# Designing a nanobody against UPF0311 protein DEM27_11735

The target is UPF0311 protein DEM27_11735, from Hyphomicrobiales.

Target sequence: MTTADPRLSFVAELAVTIAEPYMIGNVGPGIREVIPITGGTVTGPRLNGIVLPGGADWCLTRPDGICDIWARYTLKTDDGVLISLVNAGTCGQDAEGNFVGKTVPQFEVEEGPYTWLRHGHFVGTLLTDAGGTLARARLYEVM

Starting nanobody, numbered sequentially along the chain: QVQLQESGGGLVQAGGSLRLSCAASGNSLSLNLLGWYRQAPGKEREFVAAIHRTGSSIYADSVKGRFTISRDNAKNTVYLQMNSLKPEDTAVYYCASLIFYYWGQGTQVTVSS

A model of the two together, with the target as the first chain:
């Protein structure tokens, strides 16, 4: 019997431009910020295009210091296909003390060349670029 | 880029108080949500408290009721008032920009029994 150990296939990096948060404040479970998404690029071996303006990350910072990530937005591929996604997960410290997001993206797309997004299983990482008002999401398919 | 400078640490007896300060500078996004983490010897760094530019704050359960976080936006300075200190509060305290990868150098707090 062969082992069923997963491996990761790199899909793309999303370089997402973001704007000043709308501050909702302390909503009970934590501090809510709504971080608008203004555009960006999608670059990778399996997916290429742009991030459309619109959408946001409804980020929640919890009392344990973990940030809940829930970002809803839309991609347009180089060949013109629209893909809706929710990239959700948590942001916390890694072993070196760096803040790193770990996410599970979910996609909606019409049947066609990107149908594999509807039935694949995906994970991602998320880092912010303080100098450029950018969030970099790297997406991987679990194989 | 983002700079964070802690001060105010020291030695204090159990039941006592200390006030930590953090002078912060950087772009507006990195200064929106600032806070404190702490790390005791042999333990993972843990969250203590955070405060948003608007004044909204959150606290770890272990410090709620004893610690108060505040900020002066004109000075970009964050304060942590620590009351009713316990030996378990002994740690290096780090000022942090919470959704960015910036930490200060840390300031030692030692609570003796």
């Amino acid at each position: 019997m062969t082992t069923a150990d997963p491996r990761l296939s790199f899909v793309a990096e999303l370089a997402v431009t973001i704007a000043e948060p709308y501050m909702i404040g302390n909503v009970g479970p934590g501090i809510r910020e709504v971080i608008p998404i203004t555009g960006g690029t999608v670059t990778g071996p399996r997916l290429n295009g742009i991030v459309l303006p619109g959408g946001a990350d409804w980020c929640l910072t919890r009392p344990d210091g973990i940030c809940d990530i829930w970002a809803r937005y839309t991609l347009k591929t180089d060949d013109g296909v629209l893909i809706s996604l929710v990239n959700a997960g948590t942001c916390g410290q890694d072993a070196e003390g760096n803040f790193v997001g770990k996410t599970v993206p979910q996609f909606e797309v019409e049947e066609g060349p990107y149908t594999w997004l509807r039935h694949g299983h995906f994970v991602g990482t998320l880092l912010t670029d303080a100098g450029g008002t950018l969030a970099r999401a790297r997406l991987y398919e679990v194989m | 880029q983002v700079q964070l400078q802690e001060s105010g640490g020291g030695l204090v007896q159990a039941g006592g108080s200390l006030r930590l300060s953090c002078a912060a500078s950087g772009n507006s996004l990195s200064l929106n949500l600032l806070g404190w983490y702490r790390q005791a010897p042999g333990k993972e760094r843990e969250f203590v408290a955070a405060i948003h530019r608007t004044g909204s704050s959150i606290y770890a359960d272990s410090v709620k009721g004893r610690f108060t976080i505040s900020r002066d936006n004109a000075k970009n300075t964050v304060y942590l008032q620590m009351n009713s200190l316990k030996p378990e509060d002994t740690a290096v305290y780090y000022c942090a920009s919470l959704i960015f990868y910036y930490w200060g150098q840390g300031t030692q707090v030692t609570v003796s029994s």

Nothing here was measured: all structures and effects on binding are a model's predictions.

## CDR3 near the target's T61 and T128

In the design carrying L98->D, F100->L and Y101->N, all in CDR3, the predicted interaction with the target is weakened. Originally, the binder's F100 rests against the target's T128, L98 grazes target T61, and Y101 skims target N98, F99 and T128. The variant cannot be placed reliably on the target. It loses two aromatic rings and gains a charge at once, so no single replacement can be blamed. The starting sequence remains the best design so far.

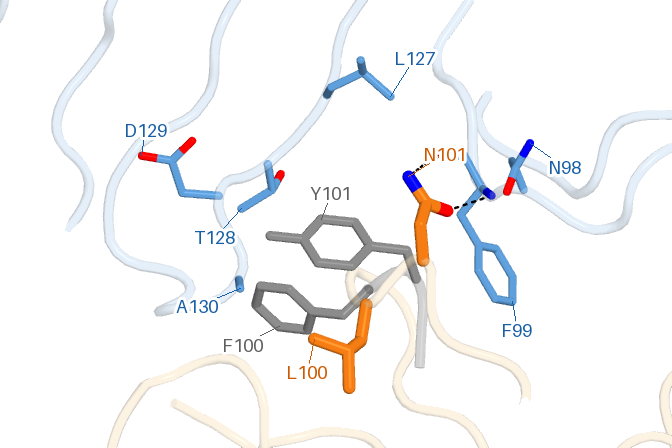
Y101->N and F100->L near the target's N98, F99 and T128, with old side chains in gray, new ones in orange and target residues in blue. Throughout, dashed lines are the polar contacts of just the one model drawn; the description keeps to bonds found in a majority of the models.

The single CDR3 replacement L98->F is predicted to be unfavorable. The binder's leucine makes only a glancing contact with target T61, and with phenylalanine the model finds no dependable binding arrangement. A light contact need not mean spare room, and a rigid ring may fit poorly here. Leucine stays.

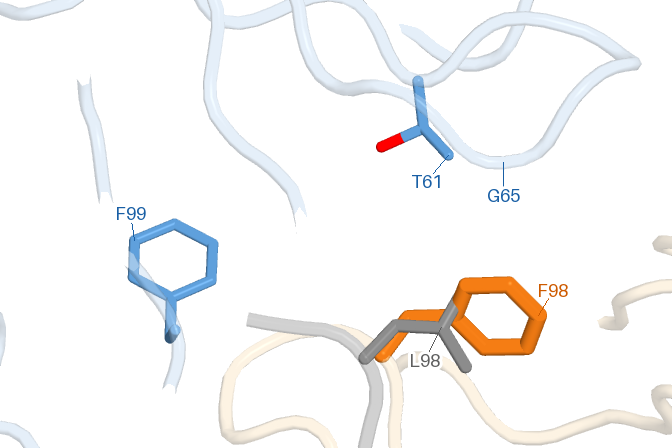
L98->F beside the target's T61, G65 and F99.

Following L98->W, the binder is expected to bind less tightly than the best design so far. Tryptophan puts a still larger ring where leucine brushed target T61, and the complex is again uncertain. Together, the two aromatic replacements suggest that this position has limited space, and leucine is retained.

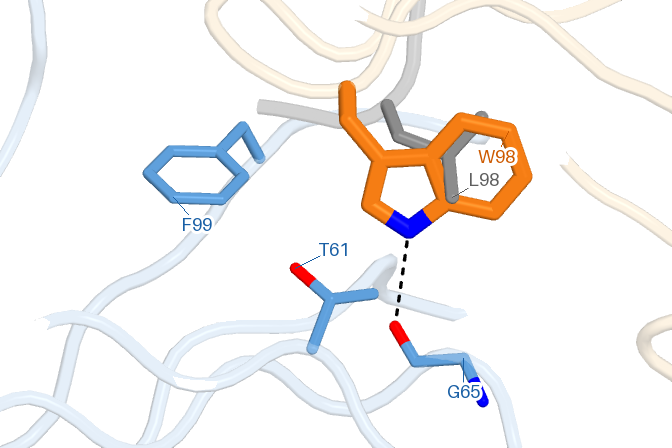
L98->W beside the target's T61, G65 and F99.

## The loops facing the target's E20, N26 and T128

With L33->T in CDR1 and R53->Y and S57->I in CDR2, predicted affinity falls sharply. In the starting binder, L33 lies against target T61, R53 forms a salt bridge with target E20, and S57 hydrogen-bonds through the backbone to target N26. No trustworthy complex emerges for the variant. Tyrosine cannot supply arginine's positive charge, and threonine offers less nonpolar surface than leucine, but these costs cannot be separated. All three replacements are discarded.

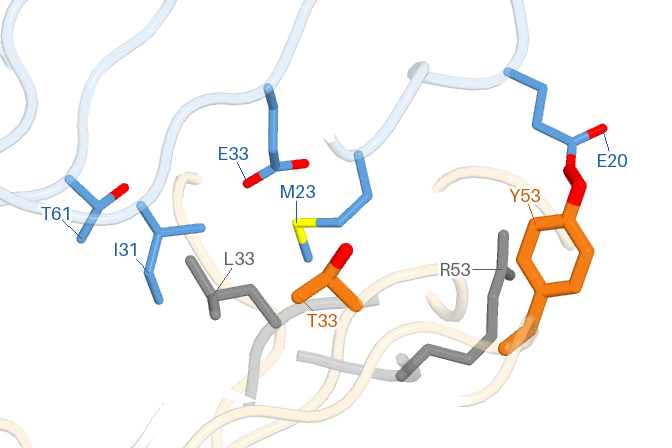
L33->T and R53->Y near the target's E20, E33 and T61.

Given L29->M in CDR1, the model expects essentially unaltered binding. The binder's leucine sits against target E20 and P21, while the longer, flexible methionine also reaches target I18 and A19. Either nonpolar side chain appears to suit this spot, and the wider contact brings no clear gain. Leucine is kept.

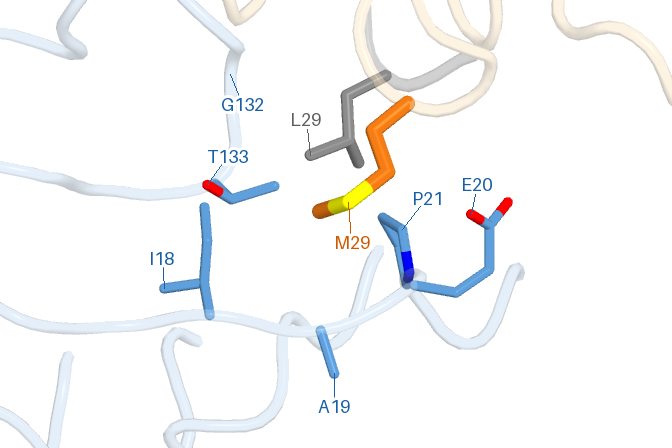
L29->M beside the target's I18, A19, E20 and P21.

In the design with F100->L alone, the modelled interaction is weakened. The CDR3 phenylalanine lies on target T128, whereas the leucine variant has no well-defined place on the target. Since both residues are hydrophobic, the ring's size or flat shape probably matters. This replacement may also account for some of the loss in the earlier CDR3 combination. Phenylalanine stays.

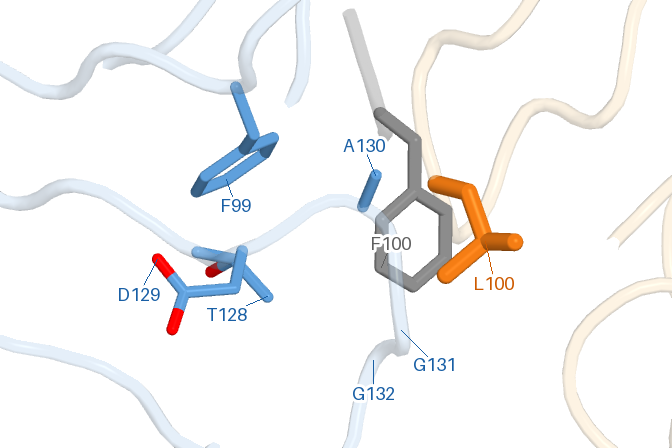
F100->L near the target's T128, A130 and G132.

The CDR2 replacement S57->T has no appreciable predicted effect. The binder's serine and threonine make the same backbone hydrogen bond to target N26. A main-chain bond can survive a conservative side-chain change, which plausibly explains the tolerance. The best design so far keeps its serine.

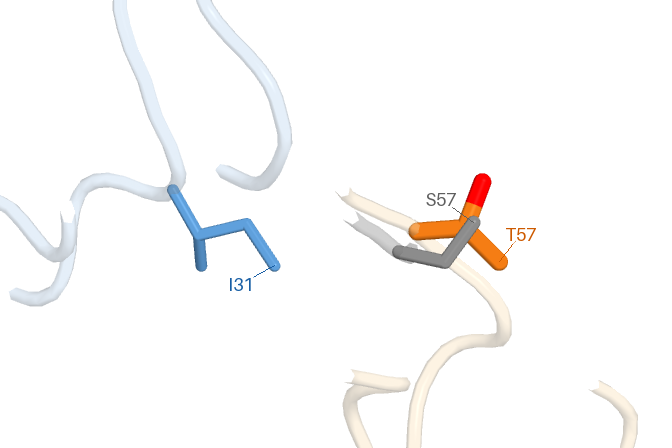
S57->T near the target's I31.

## CDR3 and CDR2 along the target's strands

Following Y101->S in CDR3, the binder is predicted to bind more tightly. The bulky tyrosine only skims target N98, F99 and T128, while serine forms a hydrogen bond to the backbone of target F99. A small side chain may let the loop settle against this strand, although this comparison cannot separate the new bond from the loss of bulk. This becomes the best design so far.

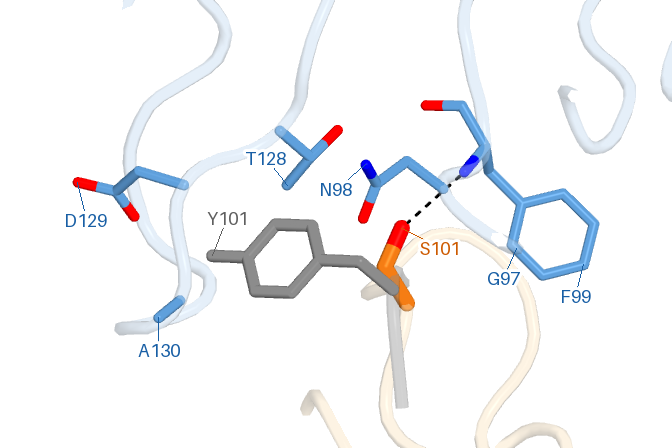
Y101->S beside the target's N98, F99 and T128.

When L29->Q in CDR1, I58->M in CDR2 and F100->R in CDR3 enter that design, computed affinity drops steeply. Beforehand, binder L29 meets target E20 and P21, I58 nestles against target G30, I31, R62 and P63, and F100 covers target T128 and G132. Afterward, the model cannot settle on a complex. Two hydrophobic side chains have become polar or charged. Losing F100 is a plausible contributor, given the leucine result, but its share is unknown. None of these replacements is carried forward.

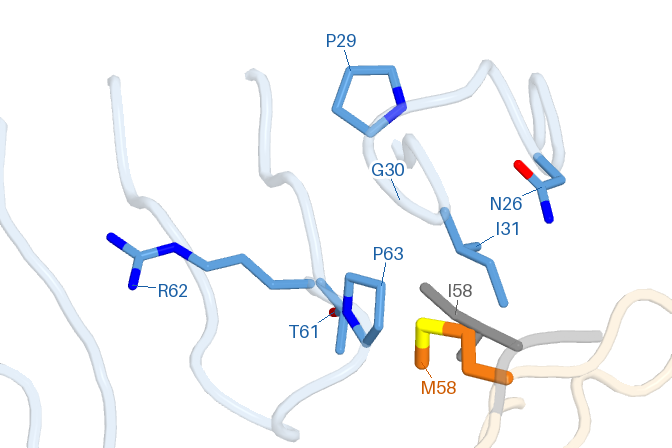
I58->M near the target's G30, I31, R62 and P63.

Given S57->T and I58->V in CDR2 together with I99->R in CDR3, the model expects improved binding. Binder T57 preserves the backbone bond to target N26, and the shorter V58 retains contact with target I31 and P63 while giving up G30 and R62. At binder position 99, isoleucine touched target C67; arginine instead lies along target C59 and forms a salt bridge with target E33.

The charge pair is an attractive explanation, since S57->T made little difference earlier, but the valine may contribute too. All three replacements pass into the new best design so far.

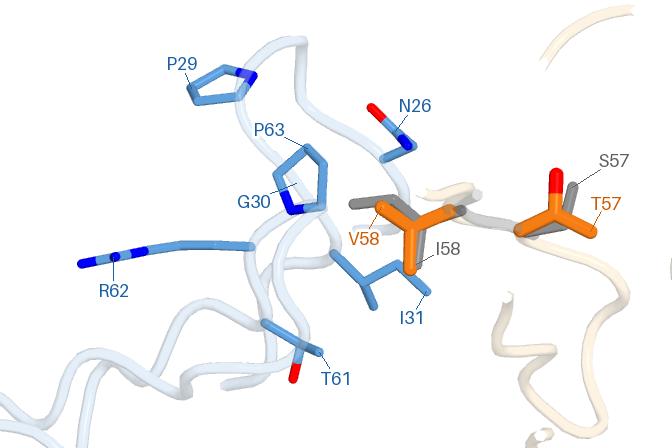
I58->V and S57->T near the target's N26, I31 and P63.

In the R99->V variant of this design, the predicted interaction is weakened. The CDR3 arginine's salt bridge to target E33 and contact with target C59 give way to faint contacts with target C67, F99 and T128. The binder's framework Y37 gains a contact with target Q93, evidently too little to compensate. Valine is short and uncharged, so the result supports a role for arginine's reach and charge. Arginine stays.

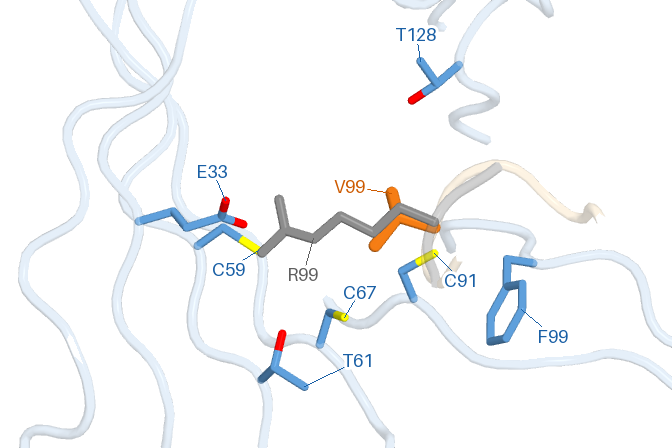
R99->V among the target's E33, C59, C67 and F99.

## The surfaces around the target's G25, E33 and F99

The CDR2 replacement S56->Y is predicted to be strongly unfavorable. The binder's serine sits against target G25, and the tyrosine variant yields no reliable complex. Glycine has no side chain, allowing a partner to approach the backbone closely, so a large ring may crowd this contact. Serine is retained.

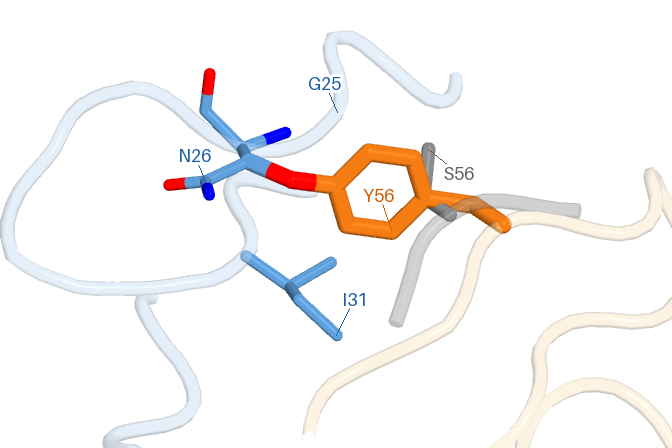
S56->Y near the target's G25, N26 and I31.

Following S56->T in CDR2 and R99->I and Y102->M in CDR3, the binder is expected to bind far less tightly. In the best design so far, S56 adjoins target G25, R99 pairs with target E33, and Y102 both touches target A130 and hydrogen-bonds to its backbone. The variant's position on the target is uncertain. Isoleucine lacks the charge, methionine lacks the hydroxyl, and threonine adds a branch at a possibly tight spot. Any of these could contribute, and the combination is set aside.

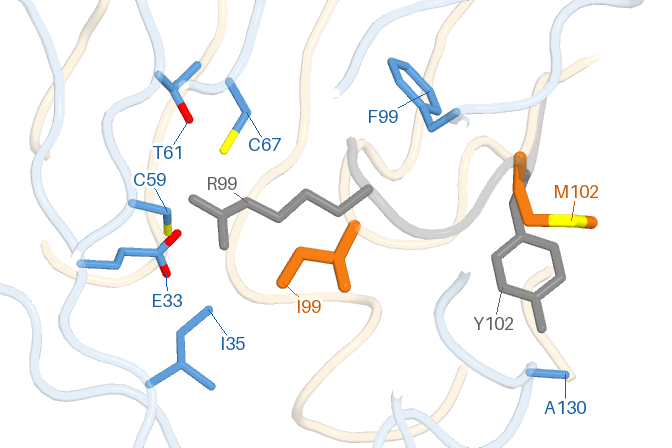
R99->I and Y102->M, with the variant laid onto the earlier design's pose, near the target's E33, C59 and A130.

With N32->R in CDR1, predicted affinity rises. The binder's asparagine hydrogen-bonded to target E20. Arginine instead extends along target P21 and E33 and forms a salt bridge with the latter. Its long carbon chain and charged tip appear well matched to a proline next to an acidic patch. This is now the best design so far.

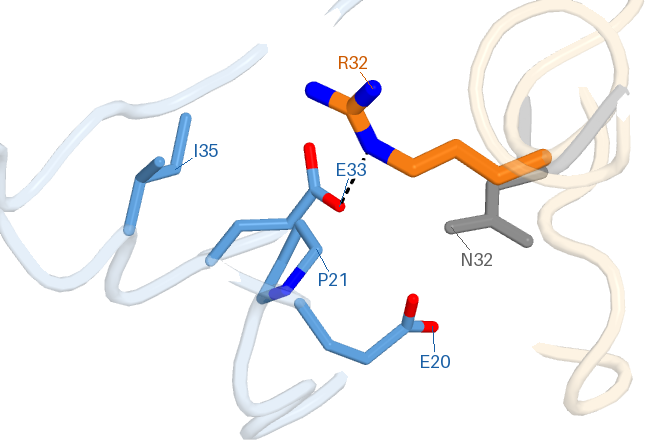
N32->R beside the target's E20, P21 and E33.

Given S101->G in CDR3, the model expects binding to stay about the same. The binder's serine touches target N98 and hydrogen-bonds to the backbone of target F99, whereas glycine only brushes target G97, N98 and F99. The bond thus seems dispensable, suggesting that the earlier gain came largely from removing tyrosine's bulk. Serine is kept.

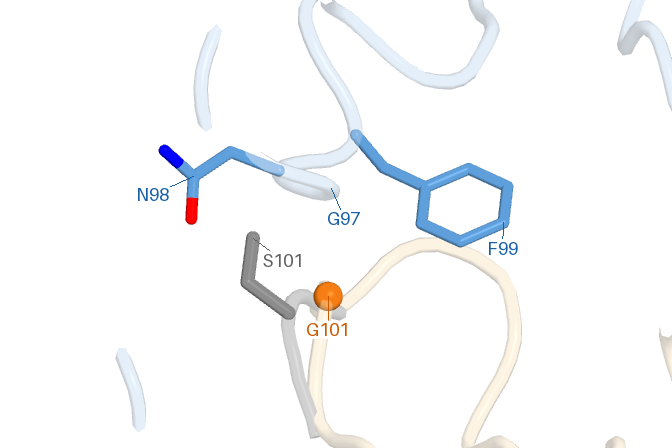
S101->G beside the target's G97, N98 and F99.

## The assembled interface

The best design overall carries N32->R, S57->T, I58->V, I99->R and Y101->S. Its predicted binding is far better than that of the starting nanobody, and its modelled interface is moderately confident.

Final sequence: QVQLQESGGGLVQAGGSLRLSCAASGNSLSLRLLGWYRQAPGKEREFVAAIHRTGSTVYADSVKGRFTISRDNAKNTVYLQMNSLKPEDTAVYYCASLRFSYWGQGTQVTVSS

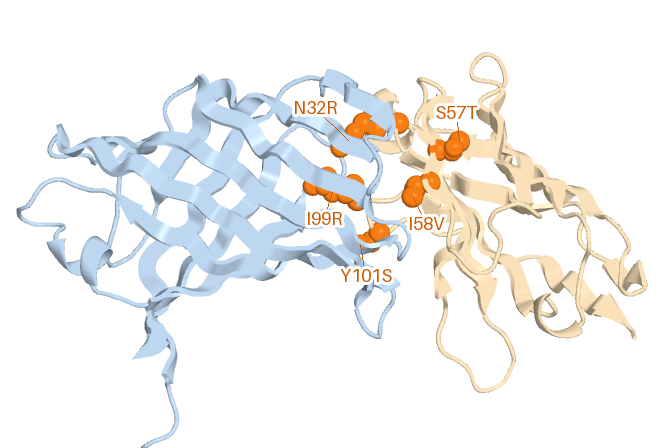
The whole final complex, with the target in pale blue, the binder in pale orange and side chains that differ from the start as orange spheres.

The predictions favor long, positively charged side chains facing the target's acidic residues. In the final model, binder R32 pairs with target E33 and R53 with target E20, while R99 has switched to target D57 and lies along target C59 and C67. Replacements support the arginines at 32 and 99 most directly, since R53 was changed only in combination.

In CDR3, the predictions favor leucine at 98, phenylalanine at 100 against target T128 and G132, and a small residue at 101 beside target F99. In CDR2, they favor serine at 56 against target G25 and accept serine or threonine at 57 for the backbone bond to target N26. Leucine or methionine serves at binder position 29.

Nonpolar contacts complete the modelled interface: binder L33 on target T61, V58 on target I31 and P63, Y102 on target A130, and framework F47 and W103 near target P63 and F99, respectively. Their individual importance remains untested. The predictions argue against aromatic bulk at binder positions 56, 98 and 101, against a short hydrophobic residue at 99, and against giving up the ring at 100.